The surface this binder covers is a patch of strands and adjoining loops on a PEP-CTERM protein-sorting domain-containing protein from Pseudomonadota, where aromatic rings lie among prolines, glycines and small polar side chains. The binder is a nanobody (VHH) of 113 residues.

Target sequence: MRTCKKTAQAVMGFTVALLAGNALAAIPAPLVGTYLTYTFITDPGLFGTASLVGDDLVFAPTAAFKATSANGAPGFKSQNVIVQVSINDAYLSTLALSSFSLSEGGSYSLSGTSATAGATGYLSALDIEGTTANSLSGSITASGLGVPGTHAWTGAAGIALPGTGWGGADGVVSSVKLTLSNQLFATTGPNSAAEIWKDAVNLHVATSPIPEAETYAMMLAGLGLVGFMARRRARLPA

Starting binder: QVQLQESGGGLVQPGGSLRLSCAASGTIEILPLMGWYRQAPGKERELVASIVIDGSANYAESVEGRFTISRDNVKNTLYLQMNSLKPEDTAMYYCRDYQNESWGQGTQVTVSS

Here is the predicted structure of the unmutated complex.
């Protein structure tokens, strides 16, 4: 009773500790970088362990993120992960989110005359700060595929946020929900084999400076003062 | 929920042709990998053909050269053109979507000798 109570109280209560046995074990703790914090909404699953390199979110995919096919039976693997990225509190008045770049890669192997392997997916961003649910997506473009034998492949997707319409009332984007969706497939005919696996996934989140409201206010005040002074000169009797 | 609906089956004489269709609904995403399977009475369900998002296709050896799988990514529809039909092609034909692990209800193809 004391151990169970103590653990429950230390982990935000007894009920949370019981539910945490399944849910918290699957969802990693937030990753806090210098400028950005990543908060997972879903289990990364096949994306594997997440970590930071600088402020970039990096995954080490599991060995199970692999599709295989031999002699006709197709292989398919799919994983989505949803993560919220936010500007850290210390920078909310100075930085905004501006773009998202996903890069990934791995290897594949094709043998026989009828073997295909490939990767598809997308990166999507959802504005969570406004009353309008704005979203953008970028499809993954895969490269280096289709060569017989064993080779590397790469994939990329990107989203650039528009200059307006995101970020709620002030138009400054400080938090976005991202979905990383990945699929691997392998298909074969008779006497053929194909496999494809994922080795790395990297997400780069770019930030941009927020123009200071004081700077614009000083500019408007200065232009007003110049206009006032010019109007006073123009009204002086000739 | 992705739902798959097959059509185009029927009775045909040996050497004839049929074209099967499979309409996918309940999603706006282009499905990365789809396939046609068939199951004859007393046999296991077997792969006939598969096709990936870019149109690359693979066929079972028993149908190569006679069947053609194709897809319309705008309509989210899968096709199977079956030519030079043989009595051994008689089966219930099923559409498969690998991403959502969905199957259609099937359409019967009967090739009478």
């Amino acid at each position: 009773m004391r151990t169970c109570k103590k653990t429950a109280q230390a982990v935000m209560g007894f009920t949370v500790a019981l539910l945490a046995g399944n849910a918290l074990a699957a969802i990693p703790a937030p990753l806090v970088g210098t400028y950005l914090t990543y908060t997972f909404i879903t289990d990364p699953g096949l994306f594997g362990t997440a970590s930071l390199v600088g402020d970039d979110l990096v995954f080490a995919p599991t060995a199970a993120f692999k599709a295989t096919s031999a002699n006709g039976a197709p292989g398919f693997k799919s994983q989505n992960v949803i993560v919220q990225v936010s500007i850290n509190d210390a920078y909310l008045s100075t930085l905004a989110l501006s773009s998202f770049s996903l890069s990934e890669g791995g290897s594949y192997s094709l043998s026989g005359t009828s073997a295909t392997a490939g990767a598809t997916g997308y990166l999507s961003a959802l504005d969570i700060e406004g009353t309008t649910a704005n979203s953008l997506s970028g499809s993954i473009t895969a490269s280096g595929l289709g060569v017989p034998g064993t080779h590397a492949w790469t994939g990329a997707a990107g989203i650039a946020l528009p200059g307006t319409g995101w970020g709620g009332a002030d138009g400054v984007v400080s938090s976005v929900k991202l979905t990383l969706s990945n699929q691997l497939f392998a298909t074969t005919g008779p006497n053929s084999a194909a496999e494809i696996w994922k080795d790395a996934v990297n997400l780069h989140v770019a930030t941009s400076p927020i123009p200071e409201a004081e700077t614009y206010a000083m500019m408007l005040a200065g232009l007003g003062l110049v206009g006032f002074m010019a109007r006073r000169r123009a009204r002086l009797p000739a | 929920q992705v739902q798959l609906q097959e059509s185009g089956g029927g009775l045909v004489q040996p050497g004839g042709s049929l074209r099967l269709s499979c309409a996918a609904s309940g999603t706006i995403e282009i499905l990365p990998l789809m396939g046609w399977y068939r199951q004859a009475p007393g046999k296991e369900r077997e792969l006939v053909a598969s096709i990936v998002i870019d149109g690359s296709a693979n066929y079972a050896e028993s149908v190569e050269g006679r069947f053609t799988i194709s897809r319309d990514n705008v309509k989210n529809t899968l096709y199977l053109q079956m030519n030079s039909l043989k009595p051994e092609d008689t089966a219930m034909y099923y559409c498969r979507d690998y991403q959502n692990e969905s199957w259609g209800q099937g359409t019967q193809v009967t090739v009478s000798s």

All structures and binding outcomes here are computational estimates, and none has been measured. Residues are numbered sequentially along each chain, without an antibody numbering scheme. Each step is compared with the working design, the best binder so far, which at first is the starting one.

The binder's Leu33, in CDR1, rests on target Phe76 and Thr187. Its Asn58, in CDR2, touches target Thr188 and hydrogen-bonds to Ser114, Thr187 and the Gly189 backbone. How do Leu33His and Asn58Phe together affect the binder?

Prediction: The variant probably falls far short of the working design. It has no reliable modelled pose, so its contacts are unknown. Histidine may be too polar for its site, and phenylalanine cannot make asparagine's side-chain hydrogen bonds, but either substitution could be responsible.

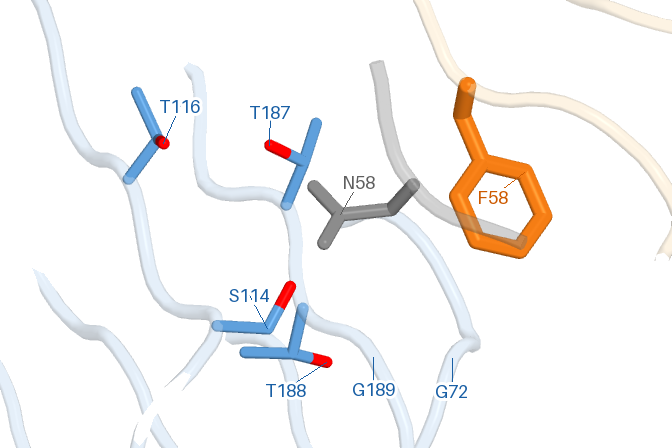
Asn58Phe is shown with the old side chain gray, the new one orange, and target residues including Ser114, Thr187 and Gly189 blue. In every panel, a dashed line is a polar contact in that particular model; the text goes by what most predictions agree on, which may be fewer bonds.

In CDR3, the binder's Tyr98 lies against target Pro74 and Phe76. Does Tyr98Trp make the binder less sticky toward the target?

Prediction: No, it is expected to become stickier, and Trp98 joins the working design. Tryptophan touches the same residues, and its broader ring probably covers their nonpolar surfaces more fully.

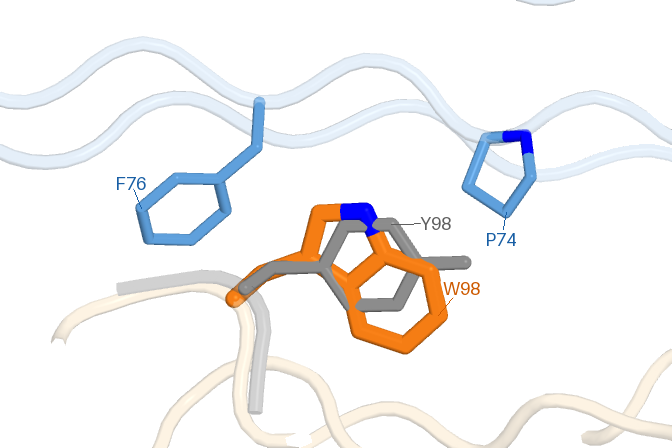
Tyr98Trp is shown beside target Pro74 and Phe76.

The binder's Pro32, in CDR1, nestles against target Phe76, Gln183 and Phe185. Is the Pro32Phe variant a poorer binder?

Prediction: Yes, it is predicted to be far poorer, and proline stays. No dependable pose emerges. A compact, rigid proline may fit where a phenyl ring cannot, and may also hold the loop in shape.

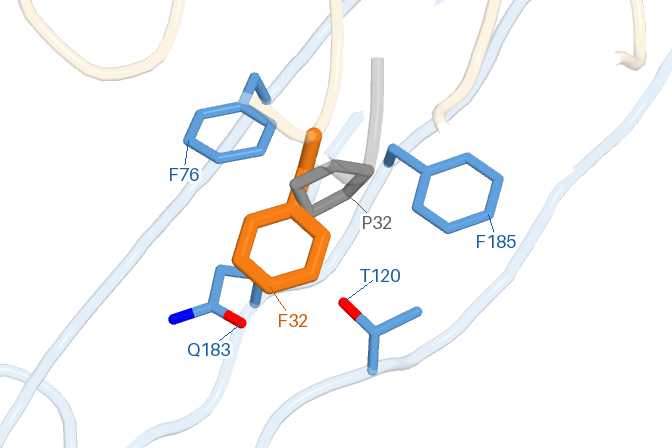
Pro32Phe is shown among target Phe76, Thr120, Gln183 and Phe185.

The binder's Glu29, in CDR1, only grazes target Tyr122, and its Ser56, in CDR2, hardly reaches target Thr116. How does a variant with Glu29Phe and Ser56Val compare?

Prediction: It probably outperforms the working design, and both substitutions are kept. Phe29 now lies against Tyr122, and Val56 against Thr116. Elsewhere, binder Gln99 gains a hydrogen bond to target Ser78, while binder Asn58 loses its bond to target Ser114. Added nonpolar contact plausibly explains the gain, though neither substitution can be credited alone.

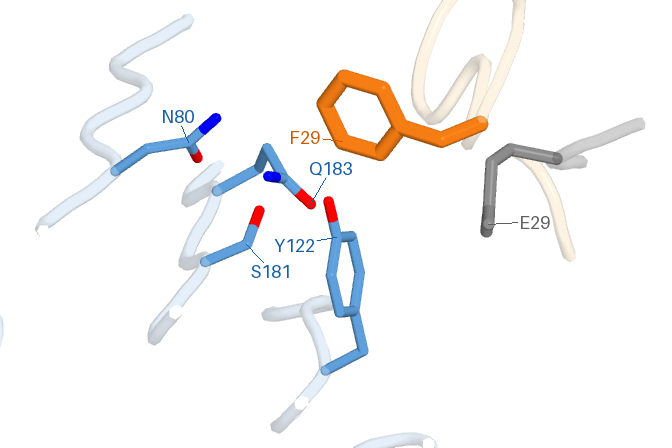
Glu29Phe is shown near target Asn80, Tyr122, Ser181 and Gln183.

The binder's Trp98 covers target Pro74 and Phe76. With Trp98Tyr, does the binder become less sticky?

Prediction: Yes, it is modelled as less sticky, so tryptophan remains. Tyrosine still meets both residues. This agrees with the earlier step here and suggests that the larger ring makes better use of the same partners.

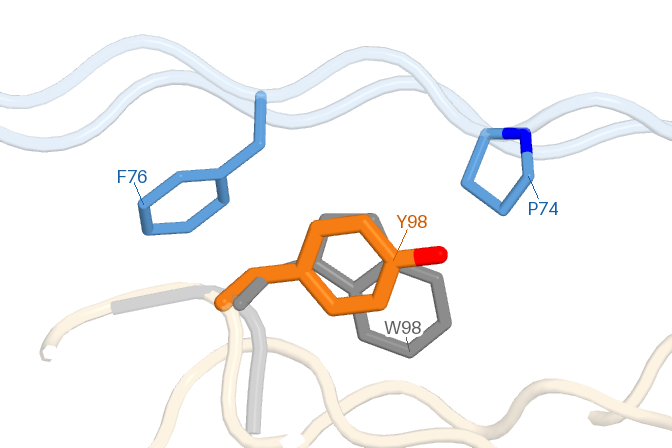
Trp98Tyr is shown against target Pro74 and Phe76.

The binder's Phe29 leans on target Tyr122, while its Asn58 touches target Thr188 and hydrogen-bonds to Thr187 and the Gly189 backbone. Do Phe29Tyr and Asn58Tyr together make a poorer binder?

Prediction: Yes, computed binding is far poorer, with no trustworthy pose, and neither is kept. A bulky ring at position 58 may disrupt the hydrogen bonds, although the added hydroxyl at position 29 could also contribute.

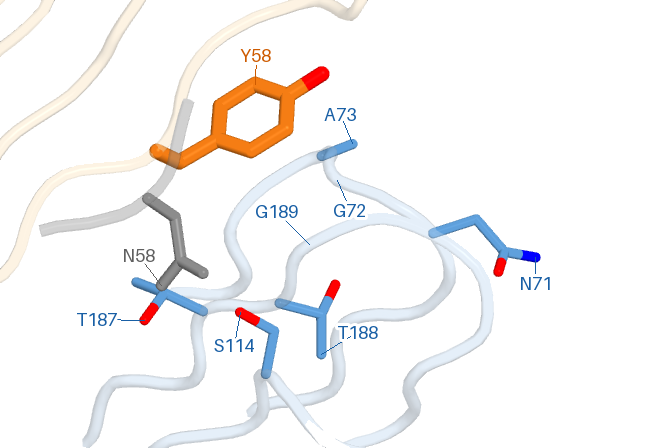
Asn58Tyr is shown with target residues including Ser114, Thr187, Thr188 and Gly189.

The binder's Pro32 now contacts target Thr120 as well as Phe76, Gln183 and Phe185. What does Pro32Glu do?

Prediction: It probably leaves the binder far behind the working design, and is dropped. The variant cannot be placed with confidence. Burying a charge beside aromatic rings is likely costly, and the losses with both glutamate and phenylalanine suggest that proline's own shape matters.

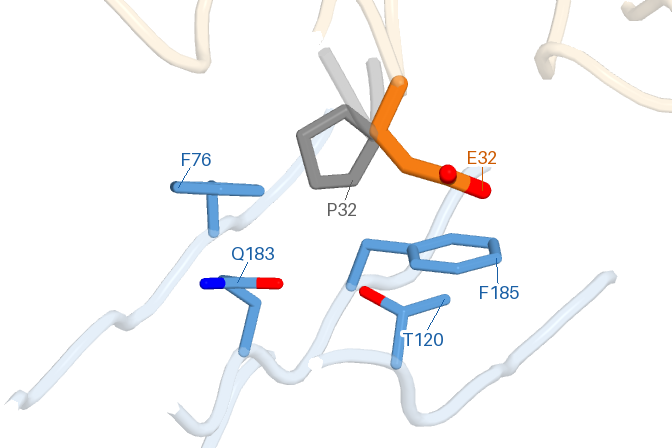
Pro32Glu is shown among target Phe76, Thr120, Gln183 and Phe185.

The binder's Leu33 sits on target Phe76 and Thr187, and its Ile53, in CDR2, just brushes target Thr120. Do Leu33His and Ile53Thr loosen the binder's hold?

Prediction: Yes, the predicted hold is far weaker, and both are discarded. No convincing pose is found. Both variants carrying His33 fare badly, which hints at a need for a nonpolar side chain there, but neither isolates it.

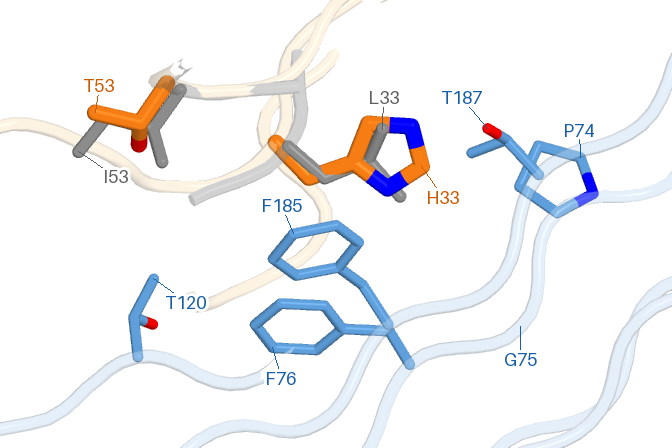
Leu33His and Ile53Thr are laid onto the earlier design's pose, near target Phe76, Thr120 and Thr187.

In CDR2, the binder's Val52 presses against target Phe185. Is the Val52Tyr variant a poorer binder?

Prediction: Yes, it is expected to bind far more poorly, so valine stays. Its pose is uncertain, but the space beside Phe185 may simply be too small for tyrosine.

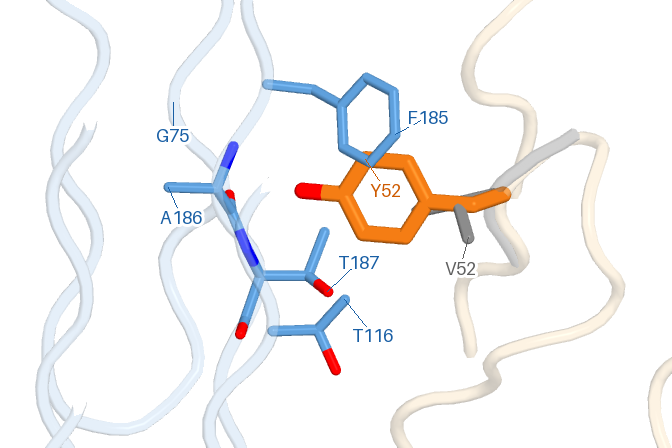
Val52Tyr is overlaid on the earlier design's pose, near target Thr116, Phe185 and Thr187.

The binder's Leu33 contacts target Phe76 and Thr187. How does Leu33Val compare with the working design?

Prediction: It probably does worse, and leucine is retained. Val33 keeps target Phe76 but trades Thr187 for Pro74 and Phe185. Binder Ser50, Val52 and Ile53 gain contacts with target Pro74, Thr187 and Phe185, respectively. However, binder Leu47 leaves target Pro74, and binder Gln99 loses its hydrogen bond to target Ser78. The shorter side chain seems to shift the interface into a less favorable fit despite the new contacts.

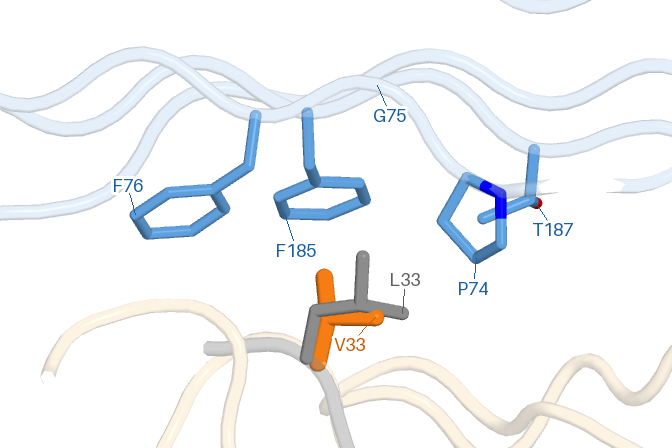
Leu33Val is shown with target Pro74, Phe76, Phe185 and Thr187.

The binder's Asn58 hydrogen-bonds to target Thr187 and the Gly189 backbone, and touches Thr188. Is the binder less sticky with Asn58Ile?

Prediction: Yes, it is computed to be far less sticky, and the substitution is rejected. Isoleucine lies against Thr187 and Thr188 but makes neither hydrogen bond. Nonpolar contact apparently cannot replace those bonds in this polar part of the target.

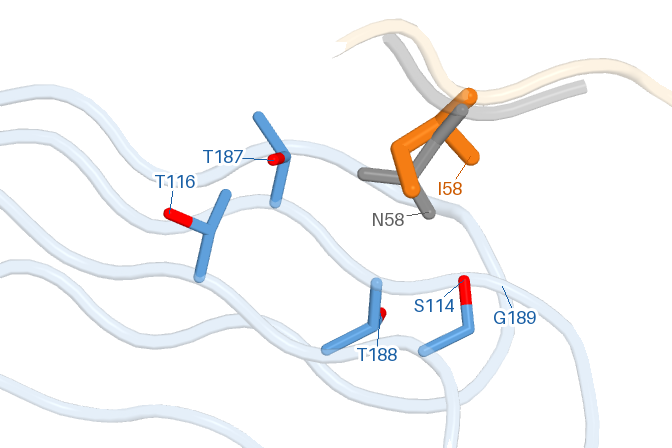
Asn58Ile is shown beside target Ser114, Thr187, Thr188 and Gly189.

With the binder's Asn58 making those same contacts to target Thr187, Thr188 and Gly189, does Asn58Gln give a poorer binder?

Prediction: No, it gives a better predicted binder, and Gln58 enters the working design. Glutamine keeps the Gly189 backbone bond, rests against Thr187 and Thr188, and hydrogen-bonds to target Ser114 instead of Thr187. Its extra carbon probably lets the same amide group reach its partners more comfortably.

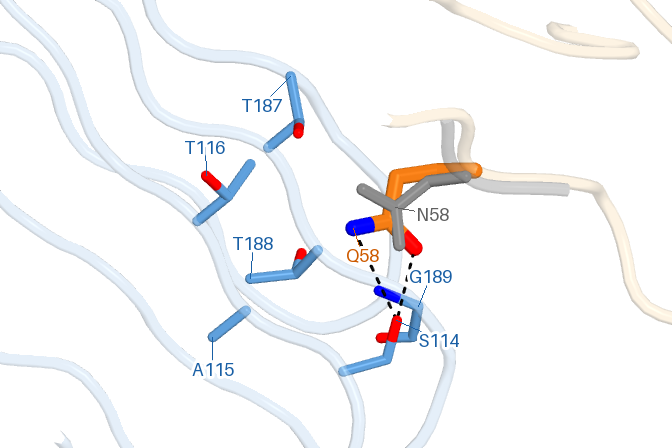
Asn58Gln is shown beside target Ser114, Thr187, Thr188 and Gly189.

In CDR1, the binder's Ile30 touches target Thr120, and its Leu33 meets target Phe76 and Thr187. What is the effect of Ile30Met with Leu33Ser?

Prediction: The pair probably performs far worse than the working design and is set aside. No reliable pose results. Small, polar serine may forfeit leucine's nonpolar contact, though methionine's share of the loss is unknown.

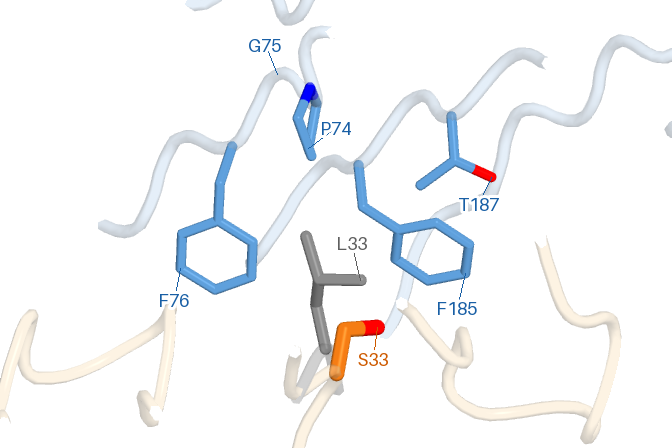
Leu33Ser is laid onto the earlier design's pose, near target Phe76, Phe185 and Thr187.

The binder's Val52 rests on target Phe185. Does Val52Thr make the binder less sticky?

Prediction: No, it is modelled as about equally sticky, and the working design keeps valine. Threonine also rests on Phe185. The two share a small, branched shape, so size appears to matter more here than a hydroxyl does.

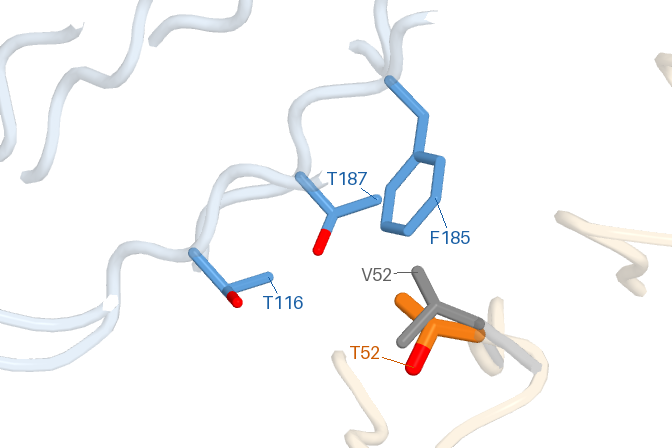
Val52Thr is shown with target Thr116, Phe185 and Thr187.

The binder's Phe29 contacts target Tyr122, and its Val52 contacts target Phe185. Is a variant with Phe29Gln and Val52Met a poorer binder?

Prediction: Yes, it is predicted to be far poorer, and neither is adopted. Without a dependable pose, contacts cannot explain why. Glutamine removes an aromatic ring and methionine may crowd a small site, so either or both could matter.

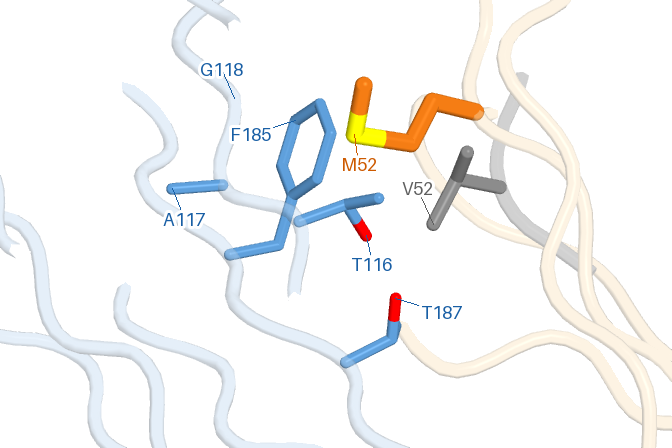
Val52Met is overlaid on the earlier design's pose, near target Thr116, Phe185 and Thr187.

The best design overall carries Glu29Phe, Ser56Val, Asn58Gln and Tyr98Trp. It is predicted to bind far better than the starting binder, and its interface is modelled with confidence.

Final binder: QVQLQESGGGLVQPGGSLRLSCAASGTIFILPLMGWYRQAPGKERELVASIVIDGVAQYAESVEGRFTISRDNVKNTLYLQMNSLKPEDTAMYYCRDWQNESWGQGTQVTVSS

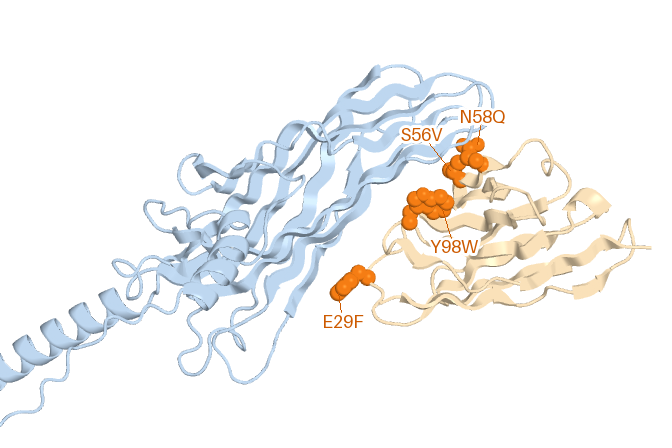
The whole final complex is shown with the target pale blue, the binder pale orange, and side chains that differ from the start as orange spheres.

What does this target want from a binder?

The predictions favor closely fitted, largely nonpolar side chains over target Pro74, Phe76 and Phe185. On the binder, that means proline at 32, leucine at 33, tryptophan over tyrosine at 98, and a small branched residue, valine or threonine, at 52. Near target Ser114 and Gly189 they favor a hydrogen-bonding amide at binder position 58, with glutamine ahead of asparagine.

Binder Phe29 and Val56 are favored as a pair, against target Tyr122 and Thr116. Binder Ile30, Leu47, Glu61 and Gln99 also line the modelled interface, meeting target Thr120, Pro74, Pro190 and Ser78, respectively, though no step tests any of them alone.

The predictions argue against phenylalanine or glutamate at binder position 32, shortening 33 to valine, a bulky ring at 52, and exchanging the amide at 58 for isoleucine. Polar residues at 33, methionine at 52 and aromatic rings at 58 also look unfavorable, with less certainty because each appears only alongside another substitution.